Researcher: The target is a bacterial DUF3795 domain-containing protein: MKQLIACCGLDCESCDARIATVKNDDELREKTAQKWSAMNNAPEITAATINCMGCRADGVKFAYCSDYCEIRKCVSGKGFNTCGDCDELDSCQIVGAVLQHAPGARENLM

The starting design is a 73-residue minibinder: NHSLRRIKIVEDILIQRGSSEELLEFVRSYKSRIENAKSDEEQEEIYLEFMKILRKIDPIVAARFMIIMMFQN

Here is the predicted structure of the unmutated complex.
């Protein structure tokens, strides 16, 4: 599996927070913060908060991924690398919405 | 248009998690308000109100939805 594939199958290679962090791109941080804060009515999302090295990488993670993601906690607690290692992937009530609504996530876990 | 699609994703998260009837009614009430809105601007206003409330009452579901949306182009 690619090291930038998240625990849930989303591809952190394409995540604007990760890209902005690894390139130290403050313009991208600002654009990303404007997009995400507007989409979710979340004024606490600012350029200063757009920091992430990736779901499965060492280092800083965007707050939603580090603080609120049940999937990452489940994977870690079971000692898996991703949900692709779990026998219950096809019936999982936690990751199922990601697989349903994010094209390619299931393939990324295979 | 987009607002209805987005709130449907949140509803699907809640259904899969087996969320309470109270939380499901909250989402479905807002979904109905979006369906009945007369303009795209009104739909967006209702959606943003919904998200502000959701982030407070169930930050885990709000985060799951946000994470999915972060990877949409």
């Amino acid at each position: 599996m690619k090291q930038l594939i998240a625990c849930c199958g989303l591809d952190c290679e394409s995540c604007d927070a990760r890209i902005a962090t690894v390139k130290n791109d403050d313009e991208l941080r600002e654009k990303t913060a404007q997009k995400w804060s507007a989409m979710n009515n979340a004024p606490e999302i600012t350029a200063a908060t757009i920091n992430c090295m990736g779901c499965r990488a060492d280092g800083v993670k965007f707050a939603y991924c580090s603080d609120y993601c049940e999937i990452r906690k489940c994977v870690s607690g079971k000692g898996f690398n991703t949900c692709g290692d779990c026998d219950e992937l096809d019936s999982c009530q936690i990751v199922g919405a990601v697989l349903q609504h994010a094209p390619g996530a299931r393939e990324n876990l295979m | 248009n987009h607002s209805l699609r987005r709130i449907k994703i949140v509803e699907d998260i809640l259904i899969q998690r087996g969320s309470s009837e109270e939380l499901l009614e909250f989402v479905r009430s807002y979904k109905s308000r979006i369906e009945n809105a007369k303009s795209d601007e009104e739909q967006e206003e209702i959606y943003l109100e919904f998200m502000k409330i959701l982030r407070k009452i169930d930050p885990i579901v709000a985060a799951r939805f946000m994470i999915i949306m972060m990877f949409q182009n």

Where do they meet?

Modeller: Binder helix 4 lies along a largely hydrophobic target surface that includes Leu10, Trp36, Tyr64, Tyr68 and several cysteines. Helix 1 meets the target around Ala97 and His101, and helix 3 meets it from Met39 to Glu44. All structures and outcomes here are a structural model's predictions, likely but not verified by measurement.

Researcher: What do p.Gln16Asn and p.Phe71His do to the binder? Gln16 hydrogen-bonds with target Gln93, Ala97 and Gln100, while Phe71 rests against target Leu10, Asp11, Cys12 and Cys15.

Modeller: Predicted binding is about the same, so the start remains the working design. Asn16 keeps only the Gln100 hydrogen bond, and His71 keeps those neighbours except Cys12. Its flat ring may replace much of the phenyl surface.

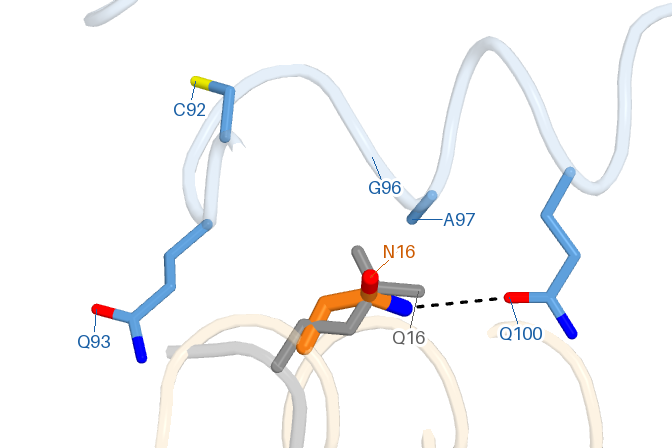
The change p.Gln16Asn near target Gln93, Ala97 and Gln100, with the old side chain gray, the new one orange and target residues blue. Each close-up shows one of several predicted models, with close polar atoms joined by dashes; a bond that most other predictions lack is treated as absent in the text.

Researcher: How about p.Arg55Gly, p.Ile60Val and p.Ala63Leu? Arg55 bonds to the target's Asn41 backbone and forms a salt bridge with its Glu44. Ile60 touches target Glu70, and Ala63 target Tyr64 and Tyr68.

Modeller: This variant is predicted to bind far more weakly. Gly55 has no stable contact, although Val60 adds target Tyr68 and Leu63 adds target Cys65 and Cys69. Binder Ile67 loses target Tyr64 and Cys65, so crowding by leucine may compound the loss of arginine's bonds.

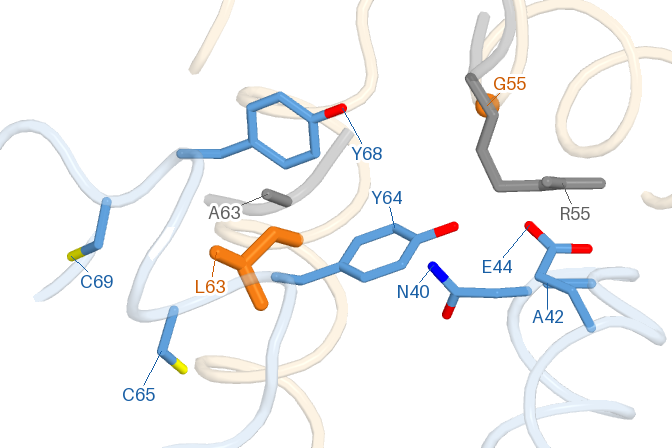
The changes p.Ala63Leu and p.Arg55Gly, with target Glu44, Tyr64 and Tyr68.

Researcher: And p.Met51Arg, p.Met66Asn and p.Ile68Glu? Met51 touches target Asn40, Met66 target Trp36, Asn40 and Tyr64, and Ile68 target Ala97 and Val98.

Modeller: A much weaker binder is expected. It cannot be placed reliably on the target, so its contacts are unknown. Burying charged or polar groups where hydrophobic ones sat is plausibly costly, because they must shed water.

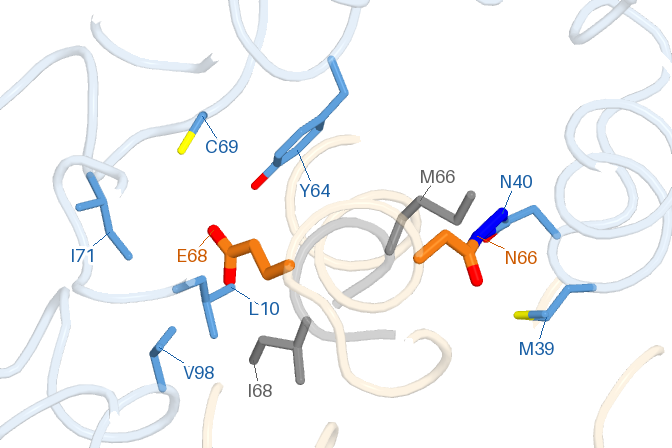
The changes p.Met66Asn and p.Ile68Glu, with target Asn40, Tyr64 and Val98.

Researcher: What about p.Arg55Ile, p.Phe71Val and p.Gln72Phe? These replace the salt-bridging arginine, the ring beside target Leu10, and a glutamine bonded to the target's His101 backbone.

Modeller: The variant underperforms badly in silico. Ile55 only grazes the target, Val71 retains just Leu10, and Phe72 meets target Ala102. Lost polar bonds and reduced packing at binder position 71 could both contribute.

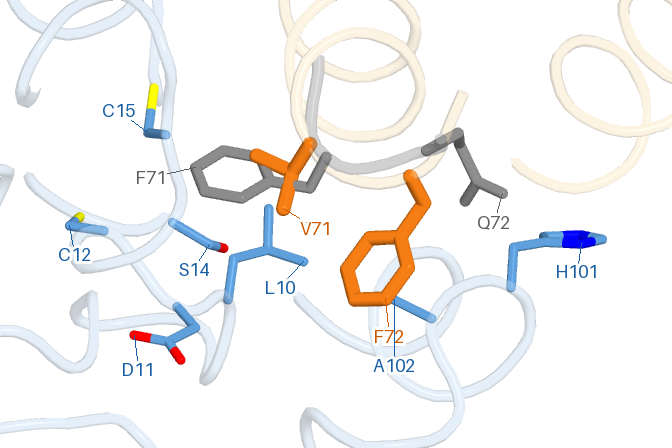
The changes p.Phe71Val and p.Gln72Phe, with target Leu10, Cys15, His101 and Ala102.

Researcher: Take p.Ile9Gln and p.Arg64Ile. Ile9 lies against target His101, and Arg64 against target Ile71 and Val98.

Modeller: Together they are predicted to weaken binding. Gln9 still touches His101, but binder Asp12 loses its hydrogen bonds to target Gln100 and His101. Ile64 trades its predecessor's partners for target Glu70. The cost may come from loosening helix 1 or from placing a hydrophobic branch beside an acid.

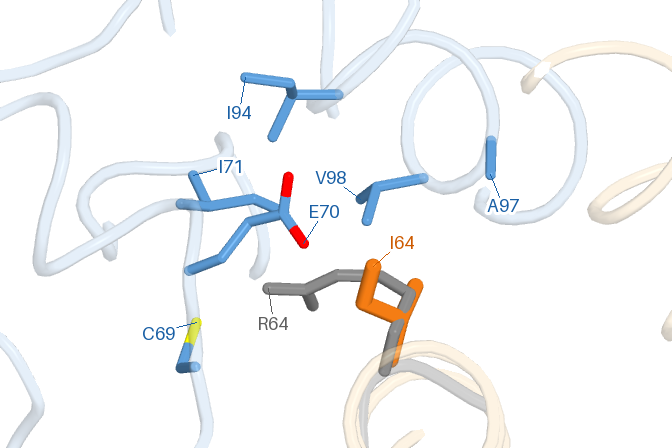
The change p.Arg64Ile among target Glu70, Ile71 and Val98.

Researcher: What follows from p.Arg17Lys, p.Ile60Leu and p.Phe71Ser? Arg17 forms a salt bridge with target Glu70, which Ile60 also touches, and Phe71 covers the target's Leu10 patch.

Modeller: The result is expected to be a weaker binder. Lys17 preserves the bridge and Leu60 adds target Tyr68, but Ser71 reaches only Leu10. Uncovering that patch seems the likeliest cause, though it is not isolated.

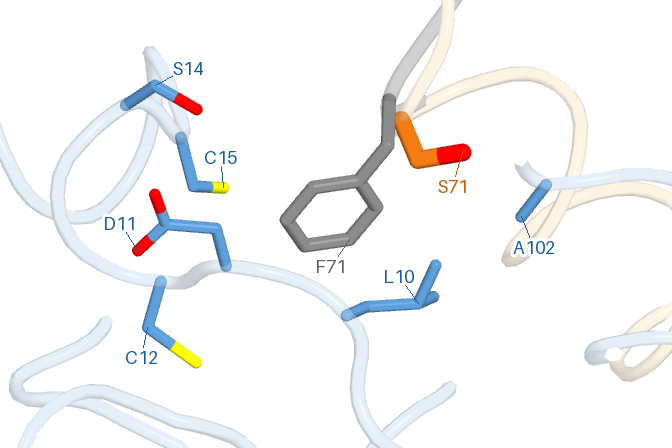
The change p.Phe71Ser beside target Leu10, Asp11, Cys12 and Cys15.

Researcher: And p.Ala63Asn, p.Met66Asn and p.Met69Leu? Ala63 sits against target Tyr64 and Tyr68, Met66 reaches target Trp36, and Met69 touches target Met39.

Modeller: This combination underperforms in silico. Asn63 hydrogen-bonds to both tyrosine backbones and Leu69 keeps Met39, but Asn66 loses Trp36, and binder Arg55 loses its salt bridge. The new bonds apparently cannot repay those losses.

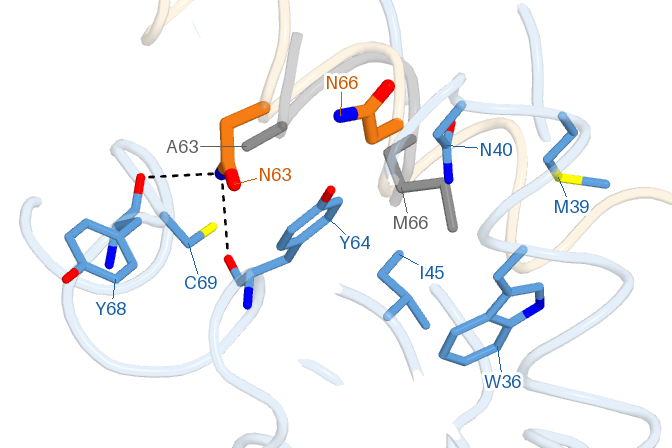
The changes p.Met66Asn and p.Ala63Asn, with target Trp36, Asn40, Tyr64 and Tyr68.

Researcher: Consider p.Arg6Phe, p.Asp12Ser and p.Phe71Met. Arg6 brushes target Met39, Asp12 both bonds to and lies against target Gln100 and His101, and Phe71 occupies its patch.

Modeller: The variant is predicted to bind more weakly. Phe6 remains marginal, and Met71 keeps the ring's partners. Ser12 retains the hydrogen bonds without the packing, while binder Ile68 loses target Ala97. A looser fit there, or methionine's flexibility, may be responsible.

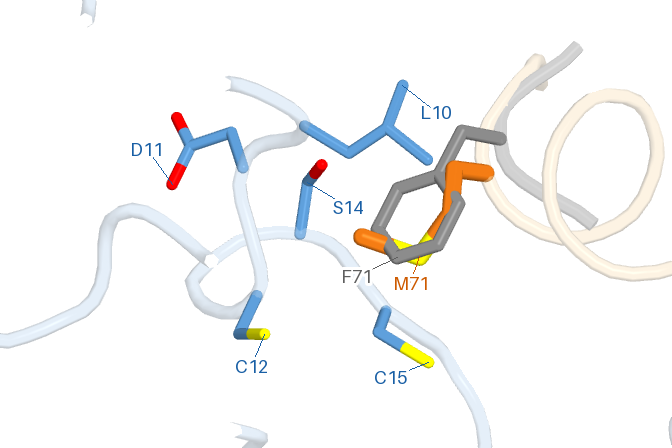
The change p.Phe71Met beside target Leu10, Asp11, Cys12 and Cys15.

Researcher: What if p.Gln16Asn comes with p.Arg64Gln? Gln16 bonds to target Gln93, Ala97 and Gln100, and Arg64 leans on target Ile71 and Val98.

Modeller: This variant is predicted to bind more tightly and becomes the working design. Asn16 again keeps the Gln100 bond, and Gln64 hydrogen-bonds to the target's Ile94 backbone. A neutral amide may suit these hydrophobic surroundings better than a charge. Asn16 appeared earlier without a gain, which points toward Gln64, but neither change appears alone.

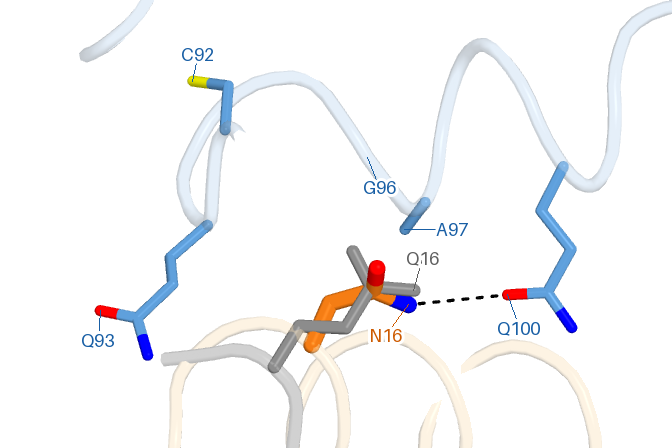
The change p.Gln16Asn near target Gly96, Ala97 and Gln100.

Researcher: From there, what of p.Arg6Tyr and p.Pro59Met? Arg6 now rests on target Met39, while Pro59 scarcely reaches target Tyr68.

Modeller: The pair outperforms the working design in silico, and both changes are kept. Tyr6 stays on Met39, and Met59 lies against target Tyr64 and Tyr68. Binder Arg55 exchanges its backbone bond to target Asn41 for hydrogen bonds to target Asn40 and Tyr64. Methionine's reach across the tyrosines and this rearrangement may both help.

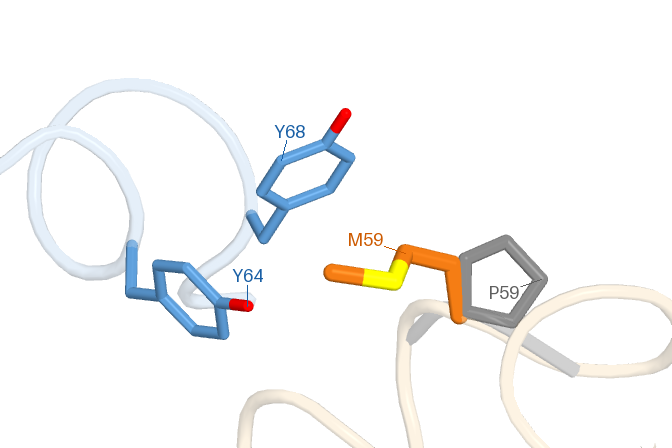
The change p.Pro59Met beside target Tyr64 and Tyr68.

Researcher: How do p.Leu48Val, p.Ile68Thr and p.Met70Glu fare? Leu48 contacts target Asn41, Ile68 target Ala97 and Val98, and Met70 target Trp36 and Phe62.

Modeller: Binding is predicted to be far weaker. Val48 and Thr68 hardly reach their partners. Glu70 keeps Trp36 and meets target Cys15 but loses Phe62. Thinner packing and a carboxylate in an aromatic neighbourhood are both plausible penalties.

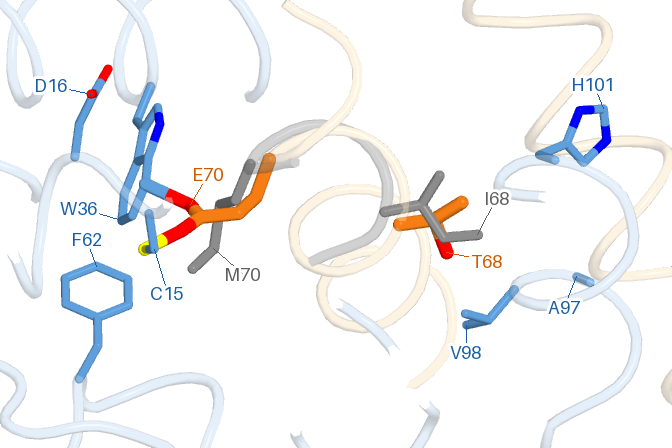
The changes p.Met70Glu and p.Ile68Thr, with target Trp36, Phe62, Ala97 and Val98.

Researcher: And p.Ile9Val, p.Tyr47Phe and p.Ala63Met? Ile9 touches target His101, Tyr47 bonds to the target's Met39 backbone, and Ala63 faces the target's tyrosine pair.

Modeller: These are expected to give a weaker binder. Val9 and Met63 keep the same partners, but Phe47 lacks the hydroxyl and loses the bond. Binder Met59 also loses target Tyr64, perhaps displaced by the bulkier Met63.

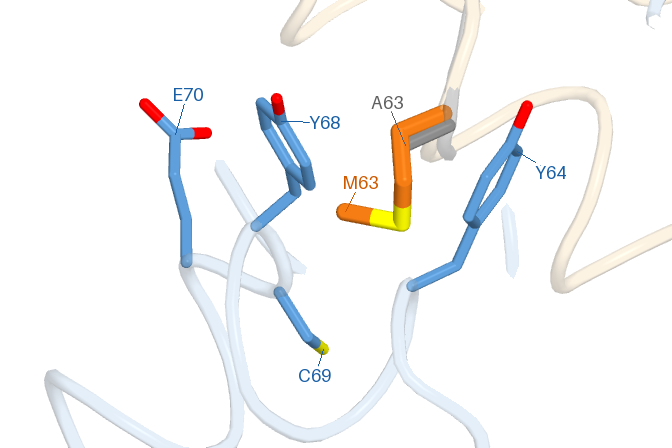
The change p.Ala63Met near target Tyr64 and Tyr68.

Researcher: What about p.Ala63Leu with p.Asn73His? Ala63 faces those same tyrosines, and Asn73 only skims target Lys35.

Modeller: In silico, it underperforms. His73 stays peripheral and Leu63 touches both tyrosines, but binder Met59 and Ile60 lose target Tyr68. Every larger residue tried at binder position 63 accompanies a decline, suggesting limited room, although other changes always come along.

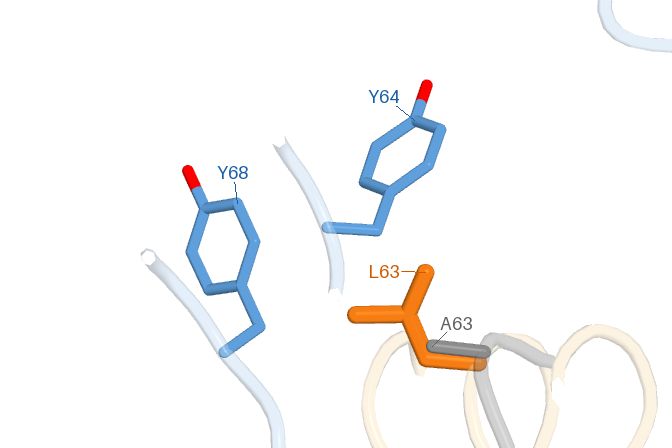
The change p.Ala63Leu beside target Tyr64 and Tyr68.

Researcher: Suppose p.Tyr6Arg and p.Met59Pro join p.Phe71His. Tyr6 touches target Met39, Met59 the target tyrosines, and Phe71 the target's Leu10 patch.

Modeller: That variant is predicted to bind more weakly. Arg6 makes only glancing contact, Pro59 loses target Tyr64, His71 loses target Cys12, and binder Arg55 returns to its earlier bonding. Undoing the previous gain probably explains the drop, since His71 earlier appeared without an evident cost.

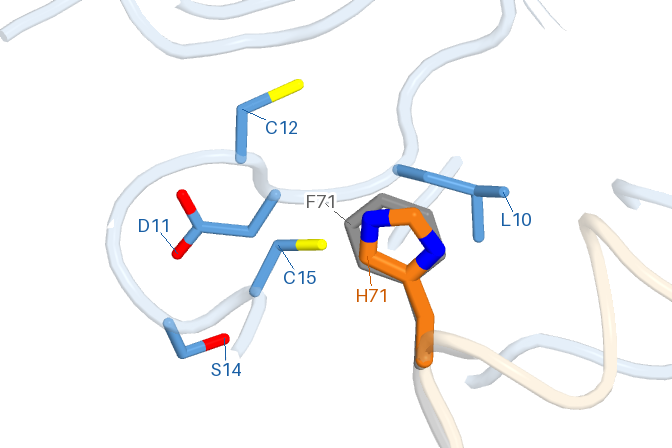
The change p.Phe71His beside target Leu10, Asp11, Cys12 and Cys15.

Researcher: What happens with p.Tyr47Trp, p.Lys52Ala and p.Met66Leu? Tyr47 bonds to the target's Met39 backbone, Lys52 grazes target Asn41, and Met66 touches target Trp36, Asn40 and Tyr64.

Modeller: A stronger binder is expected, and all three enter the working design. Trp47 preserves the bond, as its indole NH allows, and Ala52 stays marginal. Leu66 keeps methionine's partners and adds Met39, though binder Ile67 loses target Tyr64. Branched, less flexible leucine may fit more snugly, but its share cannot be separated from the others.

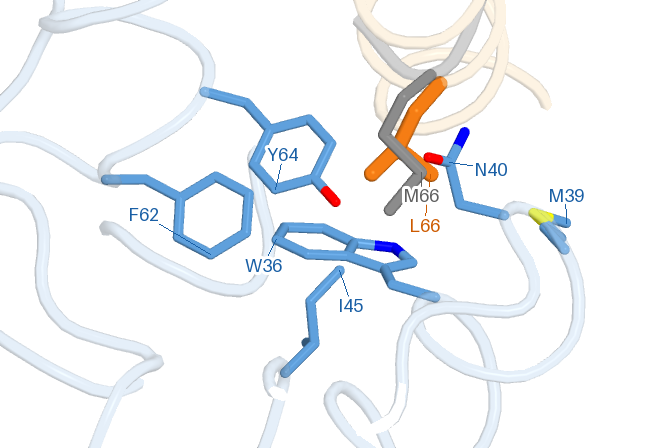
The change p.Met66Leu among target Trp36, Met39, Asn40 and Tyr64.

Researcher: And p.Ile9Ser, p.Gln64Met and p.Ile67Trp? Ile9 touches target His101, Gln64 bonds to the target's Ile94 backbone, and Ile67 sits against target Cys65 and Cys69.

Modeller: This variant underperforms by a wide margin in silico. Ser9 nearly loses His101, and Met64 touches target Ile71 without the backbone bond. Trp67 meets target Phe62, Tyr64 and Cys65, while binder Ile60 and Ala63 lose target Tyr68. The large indole may wedge helix 4 away, adding to the other losses.

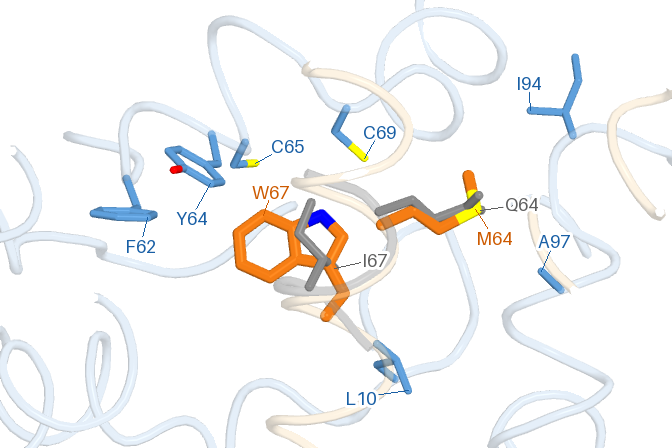
The changes p.Ile67Trp and p.Gln64Met, with target Phe62, Tyr64, Cys65 and Ile94.

Researcher: Which design is best overall?

Modeller: The one carrying p.Arg6Tyr, p.Gln16Asn, p.Tyr47Trp, p.Lys52Ala, p.Pro59Met, p.Arg64Gln and p.Met66Leu. It has a confidently modelled interface and is predicted to bind far more tightly than the start.

Its sequence is: NHSLRYIKIVEDILINRGSSEELLEFVRSYKSRIENAKSDEEQEEIWLEFMAILRKIDMIVAAQFLIIMMFQN

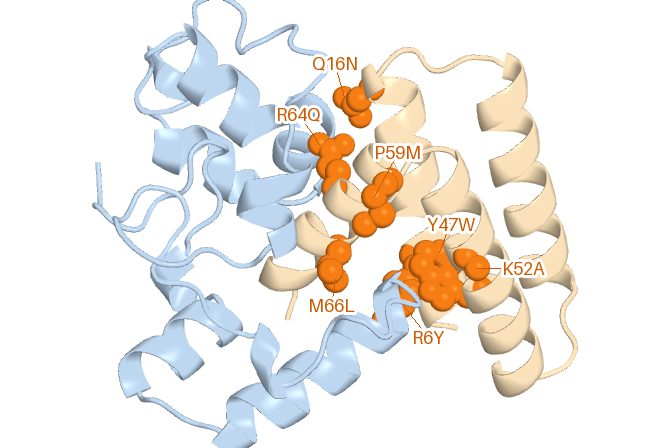
The final complex, with the target pale blue, the binder pale orange and side chains that differ from the start as orange spheres.

Researcher: What does this target want from a binder?

Modeller: The predictions favor a closely fitted hydrophobic face on helix 4, though grouped changes make each preference an inference. That means Met59 and a small Ala63 against the target tyrosines, Leu66 and Met70 against target Trp36, Ile67 against target Cys65 and Cys69, and Ile68 against target Ala97 and Val98. Binder position 71 seems best served by a ring, phenylalanine or perhaps histidine.

Around that face, they favor polar groups with defined partners: Gln64 and a hydrogen-bond donor at binder position 47 for the target backbone, Arg55 for target Glu44, a positive charge at binder position 17 for target Glu70, and Asp12 for target Gln100 and His101, with Ile9 packed alongside. They disfavor extra bulk at binder positions 63 and 67, polar or charged side chains at 66, 68 and 70, and small ones at 71.